Nanobody variants against a bacterial DUF1573 domain-containing protein

Target sequence: MKKILAITALSLIFLGLECKPPDEGNFSVVPVGDTVYTVDSIGMSHNFEFTLKNNTAADLPLIVDCPTSMQTLPEGWYISYCDTLNCYPLPCSTMVLKASDSILGSHLTVGTMTAGTEGKIVLTVASGEEVDSQAFILKIAE

Starting nanobody, numbered sequentially rather than by an antibody scheme: QVQLQESGGGLVQAGGSLRLSCAASGNSLRYDPMGWYRQAPGKEREFVAAILWNGKAFYADSVKGRFTISRDNAKNTVYLQMNSLKPEDTAVYYCASLSYNYWGQGTQVTVSS

Co-folded model of the target and the binder:
Amino acid sequence: MKKILAITALSLIFLGLECKPPDEGNFSVVPVGDTVYTVDSIGMSHNFEFTLKNNTAADLPLIVDCPTSMQTLPEGWYISYCDTLNCYPLPCSTMVLKASDSILGSHLTVGTMTAGTEGKIVLTVASGEEVDSQAFILKIAE
Amino acid sequence: QVQLQESGGGLVQAGGSLRLSCAASGNSLRYDPMGWYRQAPGKEREFVAAILWNGKAFYADSVKGRFTISRDNAKNTVYLQMNSLKPEDTAVYYCASLSYNYWGQGTQVTVSS
């Protein structure tokens, strides 16, 4: 009787702890480290790192993009999408996020090749109808 | 792993030309943004030129109109054509993979007046 009540109380606590954070959906774009960075001068670049995580037991085909309609980059700044081995064109439609796995070491390289003070980039990752996104900000020190 | 090897540096008189090459071994550079940087004695390393996968190029103001960056993906090589050289272009020139922060050993360019 007392042991059953204790299990019931723990179950209620676990149900309360299972009050989930905002819906992560079938996959997540998880930033690794900074999402805002300041480079010292023109000609510098920065890598914004992220992990792609599959929250399901099925392989997920991905479309990775940085839509120009969602970004505010000075003329002459650029974005490159890479993993640990290769860079890819944007949009990239060849990525598959394996079941219950993660792609580690993904990054956006953002270069400040011309004058400017700040640029905003929005990474979008889509699988079917589901989209997750992450914003990054690159600044040049004044 | 990628290794970058610069070549084509040397001594040249002002007004002359040089062509630098940066050969990569290992992974393909096809979609990797590549750059040239330089460091003169007693100065910080500075940006010279960069080229994207689609051929779009960027230049420091000090070299615009005189320097041209290009790439040959079949040879896994990036080039810097330097024309109308000036004594202030004297530096060690470094090739870099911008997405992976790989750097070559550098090649010396000396422009005499």
């Amino acid at each position: 009787m007392k042991k059953i009540l204790a299990i019931t109380a723990l179950s209620l606590i676990f149900l309360g702890l299972e009050c989930k954070p905002p819906d992560e959906g079938n996959f997540s774009v998880v930033p690794v480290g900074d999402t805002v960075y300041t480079v010292d001068s023109i000609g510098m670049s920065h890598n914004f790192e992220f992990t792609l995580k599959n929250n399901t037991a099925a392989d997920l085909p991905l479309i990775v993009d940085c839509p120009t309609s969602m970004q505010t980059l000075p003329e002459g700044w650029y974005i490159s999408y890479c993993d640990t081995l290769n860079c890819y064109p944007l949009p990239c439609s060849t990525m598959v996020l394996k079941a219950s796995d993660s792609i580690l070491g993904s990054h956006l390289t953002v270069g400040t090749m011309t004058a400017g003070t700040e640029g905003k980039i929005v990474l979008t990752v889509a699988s079917g109808e589901e989209v997750d996104s992450q914003a990054f900000i690159l600044k040049i020190a004044e | 792993q990628v290794q970058l090897q610069e070549s084509g540096g040397g001594l040249v008189q002002a007004g002359g030309s040089l062509r630098l090459s940066c050969a990569a071994s290992g992974n393909s550079l096809r979609y990797d943004p590549m750059g040239w940087y330089r460091q003169a004695p007693g100065k910080e390393r500075e940006f010279v030129a960069a080229i994207l996968w689609n051929g779009k190029a960027f230049y420091a103001d000090s070299v615009k109109g005189r320097f041209t960056i290009s790439r040959d993906n079949a040879k896994n090589t990036v080039y810097l054509q330097m024309n109308s050289l000036k004594p202030e272009d004297t530096a060690v020139y470094y090739c870099a993979s911008l997405s992976y922060n790989y750097w070559g050993q550098g090649t010396q360019v000396t422009v005499s007046s």

Every structure and outcome here is a computer prediction, not a laboratory measurement.

1. The binder's Tyr31, in CDR1, rests against the target's loop residues Cys87, Tyr88 and Pro89. Should I expect swapping Tyr31 to Asn to leave predicted binding intact, or change it? Leave it about intact, and the starting design remains the running best. Asn31 keeps only Cys87 but hydrogen-bonds to its backbone, which may offset the lost ring.

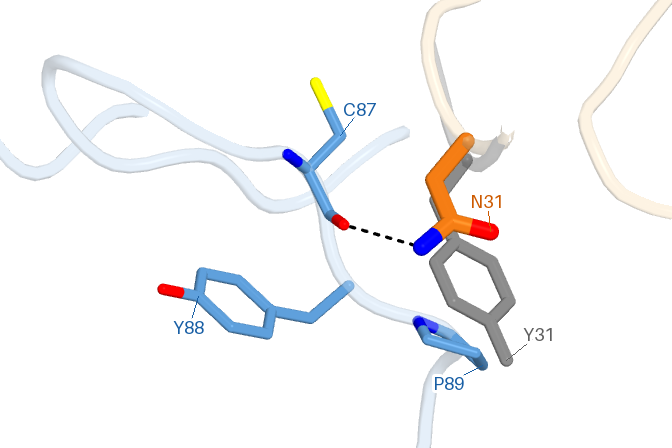
Tyr31 to Asn beside the target's Cys87, Tyr88 and Pro89, with the old side chain gray, the new one orange and target residues blue. The close-ups each come from a single predicted structure, whose polar contacts are dashed; the discussion ignores those that don't recur across predictions.

2. The binder's Leu98, in CDR3, only grazes the target's Ser45, Tyr78, Thr109 and Met113. True or false: Leu98 to Tyr would boost predicted affinity? False, it goes down, and the swap is dropped. Tyr98 lies against Tyr78 and Met113, and the binder's Asn27 reaches the target's Leu85. These added contacts do not explain the decline, though the ring may be too bulky here.

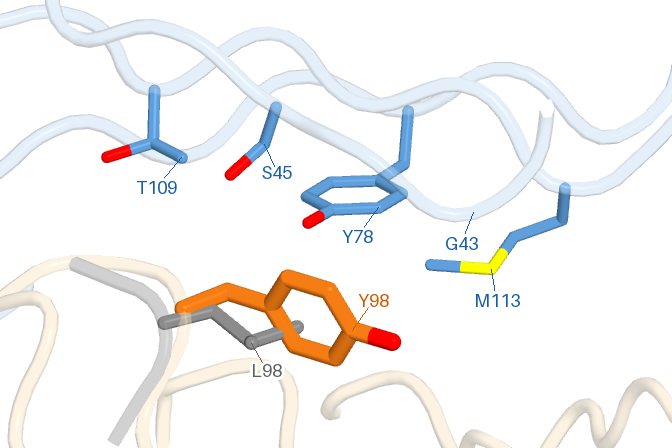
Leu98 to Tyr near the target's Ser45, Tyr78, Thr109 and Met113.

3. The binder's Tyr100, in CDR3, touches the target's Cys82, Asp83, Thr84, Asn86, Cys87 and His107, and hydrogen-bonds to the backbone of Asp83 and Asn86. So if I introduce Tyr100 to Arg, does predicted binding go down? No, it holds roughly steady, and the running best is unchanged. Arg100 keeps Cys82, Asn86 and Cys87 and bonds to the backbone of Leu85. Its long side chain apparently covers enough of the loop to stand in for the ring.

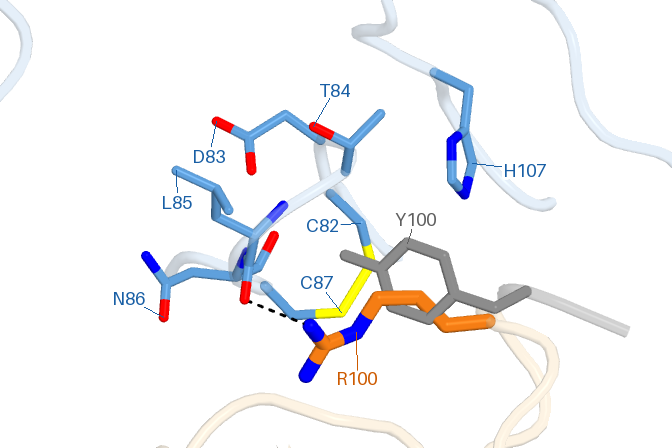
Tyr100 to Arg beside the target's Cys82 through Cys87 and His107.

4. Given the binder's faint contacts from Leu98 to the target's Ser45, Tyr78, Thr109 and Met113, is Leu98 to Gln bad news for binding? No, good news: predicted binding rises, and this variant becomes the running best. Gln98 hydrogen-bonds to Tyr78 and, through its backbone, to Ser45. A flexible, neutral amide seems to suit this hydroxyl-rich strand surface better than leucine does.

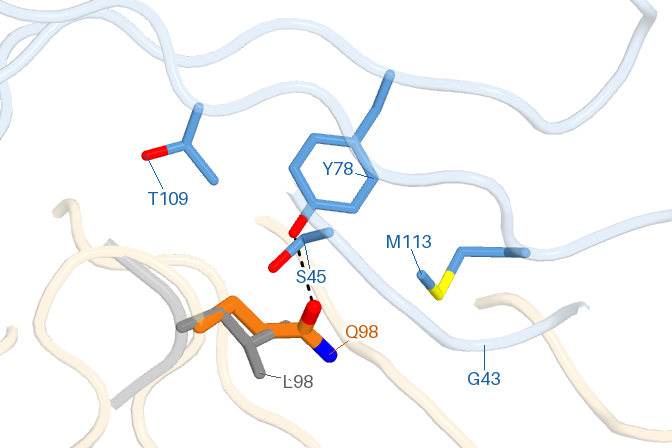
Leu98 to Gln near the target's Ser45, Tyr78, Thr109 and Met113.

5. The binder's Pro33, in CDR1, sits against the target's Tyr78 and Ser80, while its Gln98 bonds to Ser45 and Tyr78. Is Pro33 to Asp together with Gln98 to Val a gain, a loss or neutral for predicted binding? A large loss, and neither swap is kept. The binder can no longer be placed reliably on the target. Burying a charge and removing an amide could both be costly, but their effects cannot be separated.

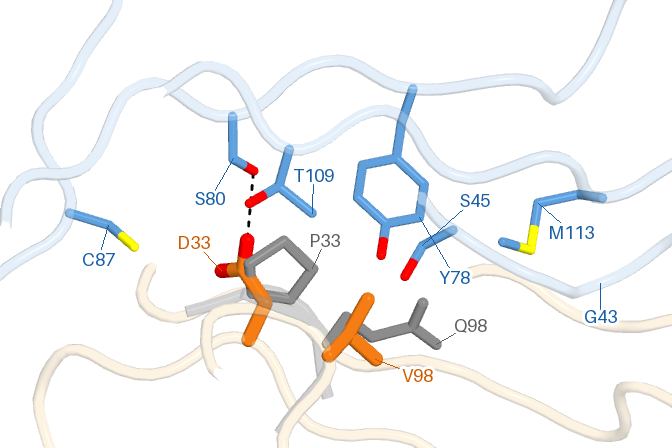
Pro33 to Asp and Gln98 to Val near the target's Ser45, Tyr78, Ser80 and Met113.

6. The binder's Phe58, in CDR2, contacts the target's Gly76, Tyr78 and Met113. Should I expect Phe58 to Tyr to preserve predicted binding, or change it? Change it, for the worse, so Phe58 stays. Tyr58 keeps Gly76 and Met113 but leaves Tyr78. The binder's Gln98 also loses its bond to Tyr78 and now meets Ser45 with its side chain instead of its backbone. The added hydroxyl finds no target partner and may fit this largely nonpolar patch poorly.

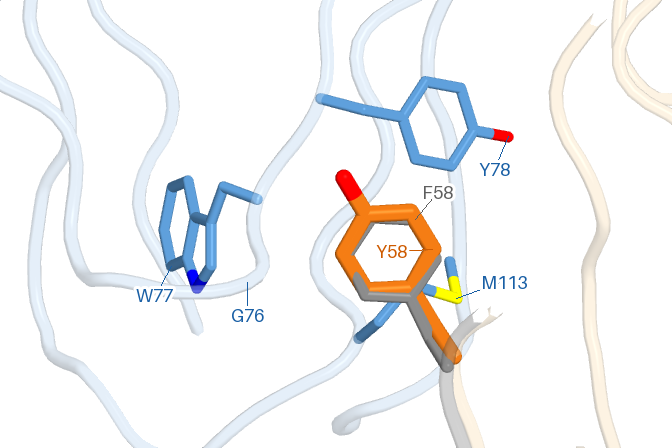
Phe58 to Tyr beside the target's Gly76, Trp77, Tyr78 and Met113.

7. The binder's Ser28, in CDR1, has no lasting hold on the target. Its Tyr100 lies along the target's Asp83 through Cys87 and His107, bonding to the backbone of Asp83 and Asn86. True or false: Ser28 to Thr plus Tyr100 to Phe would raise predicted affinity? True, and both swaps enter the running best. Thr28 brushes Asn86, while Phe100 gives up the hydrogen bonds, keeps the other contacts and adds Cys82. Covering the loop may matter more than bonding to it, although neither swap can be credited alone.

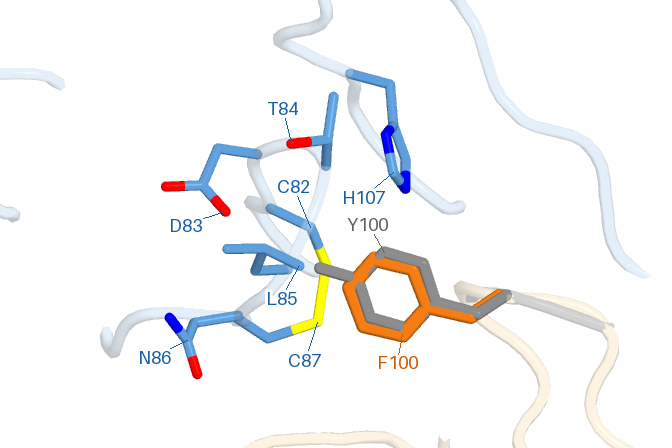
Tyr100 to Phe beside the target's Cys82 through Cys87 and His107.

8. The binder's Tyr31 leans on the target's Cys87 and Pro89. Its Ser99, in CDR3, bonds to Thr109 by its side chain and to Asn47 and His107 by its backbone. If I introduce Tyr31 to Val and Ser99 to Thr, does predicted binding go down? Yes, it drops sharply, and both are discarded. Val31 makes no lasting contact, and Thr99 touches Cys82 and His107 but bonds only to Asn47. The binder shifts, parting its Asn27 from the target's Leu85 and its Trp53 from Pro89. Either swap could be responsible.

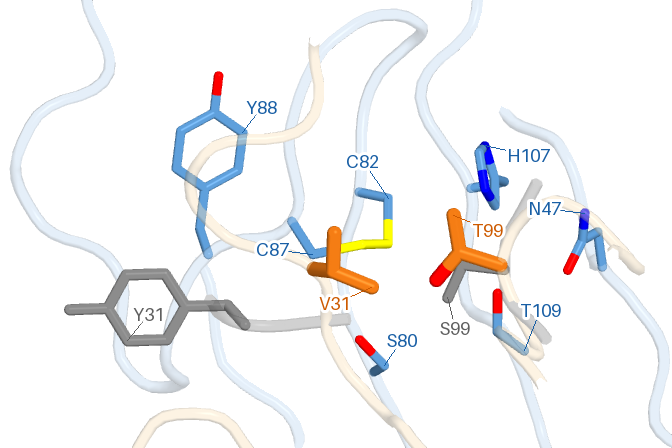
Tyr31 to Val and Ser99 to Thr near the target's Asn47, Cys87, His107 and Thr109.

9. With the binder's Pro33 seated against the target's Tyr78 and Ser80, is Pro33 to Ser bad news? Yes, predicted binding suffers badly, and proline stays. Ser33 keeps only Tyr78. Despite a few new contacts elsewhere, the binder's Trp53 leaves the target's Pro89 and Gln98 loses its bond to Tyr78. Proline's rigid ring probably both fills this spot and steadies the neighboring loops.

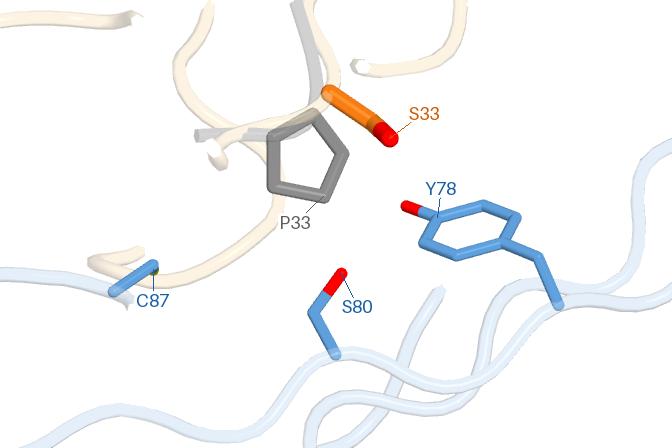
Pro33 to Ser beside the target's Tyr78, Ser80 and Cys87.

10. The binder's Ser99 hydrogen-bonds to the target's strand residues Asn47, His107 and Thr109. Does Ser99 to Leu count as a gain, a loss or neutral for predicted binding? A large loss, so it is not carried forward. No dependable arrangement of the complex emerges. Leucine lacks the hydroxyl that reaches Thr109, and its bulk probably keeps the backbone from approaching the strands.

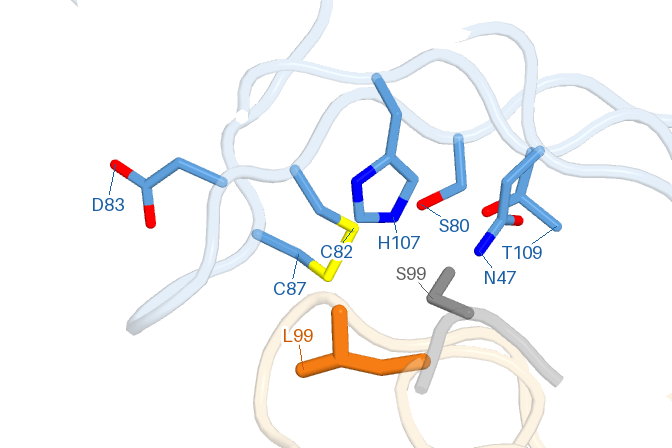
Ser99 to Leu near the target's Asn47, Cys82, His107 and Thr109.

11. The binder's Asn27, in CDR1, bonds to the backbone of the target's Leu85, and its Phe58 touches Gly76, Tyr78 and Met113. Should I expect Asn27 to Val with Phe58 to Tyr to leave predicted binding intact, or change it? Change it, greatly for the worse, and neither is kept. Val27 has no side-chain group for that bond and merely skims Leu85, while Tyr58 retains the old contacts. The lost bond may contribute, but Tyr58 was already unfavorable alone in variant 6.

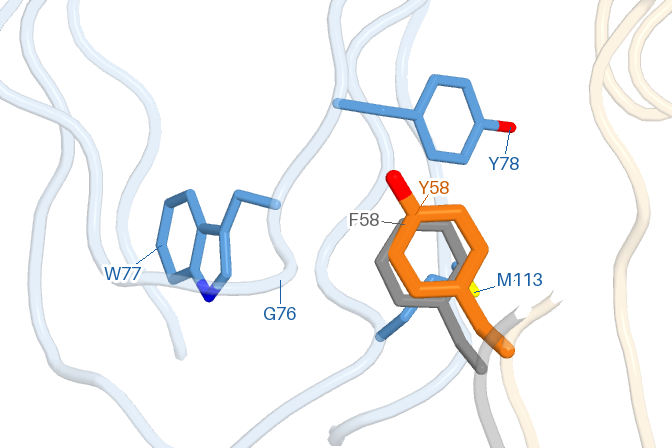
Phe58 to Tyr near the target's Gly76, Trp77, Tyr78 and Met113.

12. The binder's Leu52, in CDR2, lies against the target's Tyr78. True or false: Leu52 to Ile would boost predicted affinity? True, and this variant becomes the running best. Ile52 still touches Tyr78, but the neighboring Trp53 gains the target's Ser80 and Leu90, and the binder's Ser99 gains a side-chain bond to His107. Branching closer to the backbone may settle CDR2 so that the tryptophan fits more snugly.

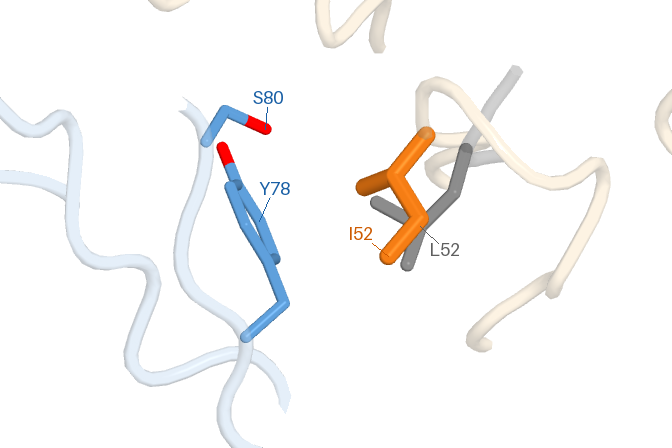
Leu52 to Ile beside the target's Tyr78 and Ser80.

13. The binder's Tyr31 covers the target's Cys87, Tyr88 and Pro89, and its Ser99 bonds to Asn47, His107 and Thr109. So if I introduce Tyr31 to Gln and Ser99 to Thr, does predicted binding go down? Yes, steeply, and the running best stands. Gln31 hardly reaches Cys87, and Thr99 again bonds only to Asn47. The binder's Asn27, Asp32 and Ala50 lose their holds on Leu85, Cys87 and Met113, respectively. Threonine's extra methyl is a suspect, being shared with variant 8, but it is never tried alone.

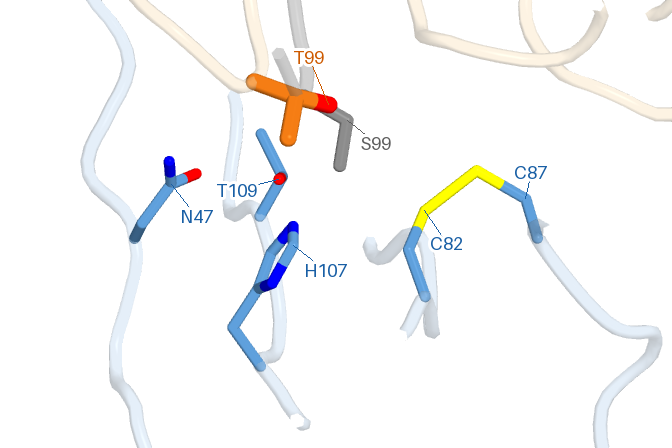
Ser99 to Thr near the target's Asn47, His107 and Thr109.

14. The binder's Pro33 now meets the target's Thr109 as well as Tyr78 and Ser80. Is Pro33 to Val bad news for binding? Yes, predicted binding falls a long way, and the swap is dropped. Val33 reaches only Tyr78, while the binder's Trp53 loses Pro89 and Leu90 and its Phe58 loses Tyr78. A nonpolar side chain of similar size apparently cannot replace proline's shape and backbone restraint.

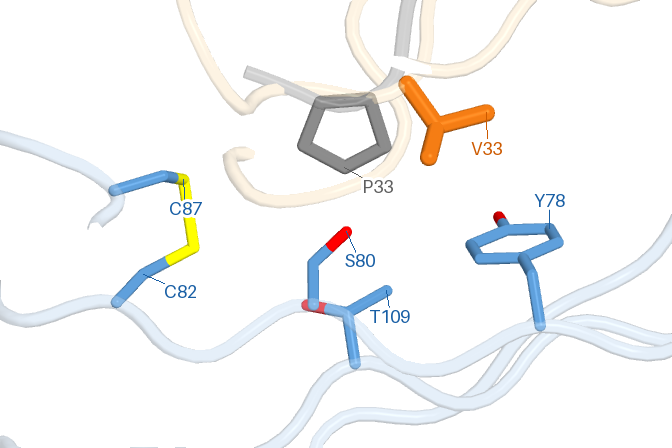
Pro33 to Val beside the target's Tyr78, Ser80 and Thr109.

15. The binder's Gln98 bonds to the target's Tyr78 and nestles against it and Met113. Is Gln98 to Gly a gain, a loss or neutral for predicted binding? A loss, so glutamine stays. Gly98 makes a backbone bond to Ser45 but has no side chain for Tyr78 or Met113, and the binder's Trp53 slips off Ser80. This suggests that the glutamine side chain itself is useful.

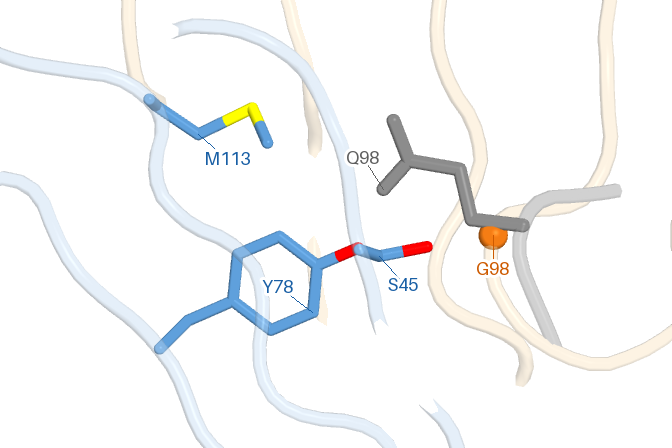
Gln98 to Gly near the target's Ser45, Tyr78 and Met113.

16. The binder's Pro33 fits against the target's Tyr78, Ser80 and Thr109. Should I expect Pro33 to Met to leave predicted binding intact, or change it? Change it, much for the worse, and proline is retained. Met33 touches Tyr78 and Met113, and the binder's Tyr31 and Phe58 pick up Ser80 and Thr114, respectively. However, its Trp53 loses Ser80, Pro89 and Leu90. As with serine and valine, removing proline seems to unseat that tryptophan.

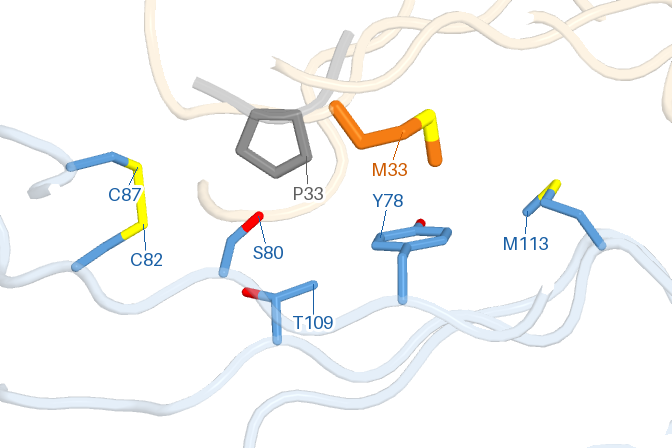
Pro33 to Met near the target's Tyr78, Ser80, Thr109 and Met113.

17. The binder's Gln98 touches the target's Met113 and hydrogen-bonds to Tyr78. True or false: Gln98 to Lys would boost predicted affinity? False, it goes far down, and the swap is not kept. Lys98 only skirts Gly43, Ser45, Asn47, Tyr78 and Thr109, while the binder's Ser99 gains contact with Cys82 but loses its bond to His107. None of the target residues lysine approaches is acidic, so its charge probably goes uncompensated.

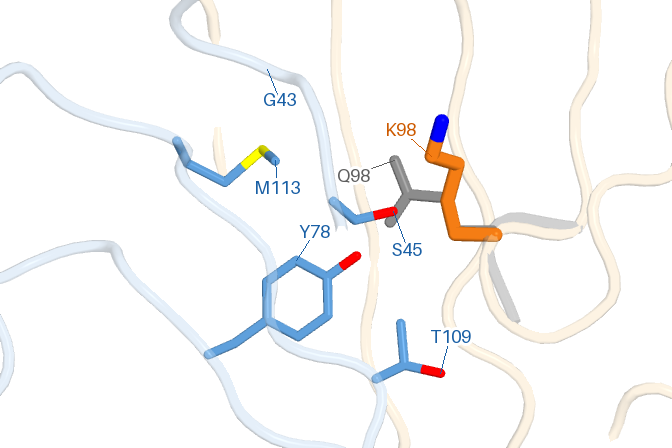
Gln98 to Lys near the target's Gly43, Ser45, Tyr78, Thr109 and Met113.

The overall best is variant 12, which carries Ser28 to Thr, Leu52 to Ile, Leu98 to Gln and Tyr100 to Phe. It is predicted to bind far better than the starting design, with a confidently modelled interface.

Final sequence: QVQLQESGGGLVQAGGSLRLSCAASGNTLRYDPMGWYRQAPGKEREFVAAIIWNGKAFYADSVKGRFTISRDNAKNTVYLQMNSLKPEDTAVYYCASQSFNYWGQGTQVTVSS

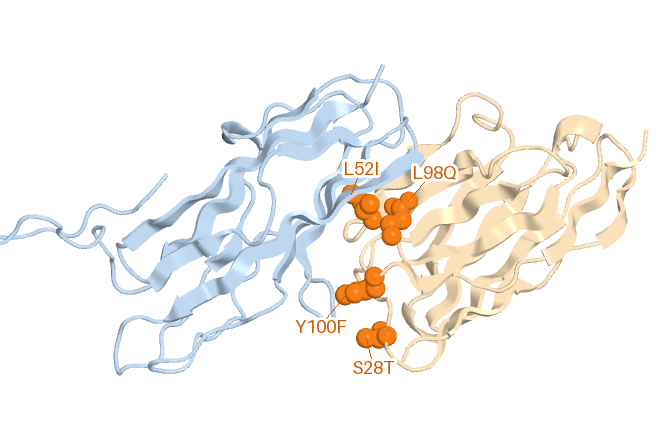
The final complex, with the target pale blue, the binder pale orange and the side chains that differ from the start as orange spheres.

What does this target want from a binder? Around its Tyr78 and Met113, the predictions favor close nonpolar contact from the binder's Pro33, Ile52 and Phe58, with a neutral amide at 98 to bond to Tyr78. Framework residues Tyr37 and Phe47 meet the target's Gly43, and Trp53 spans Ser80, Pro89 and Leu90, though none of these is varied. At the target's Asn47, His107 and Thr109, the predictions favor a small hydrogen-bonding serine at binder position 99.

The target's loop from Asp83 to Pro89 appears more tolerant. The best design holds it with Asn27, Tyr31 and Phe100, but Asn at 31 and Arg at 100 each do about as well as tyrosine in the starting design.

The predictions argue against replacing the binder's Pro33, putting Leu at 99 or Tyr at 58, and using Tyr, Gly or especially Lys at 98. Thr at 99, Val at 27 or 98, and Val or Gln at 31 also merit caution, although they appear only in paired swaps.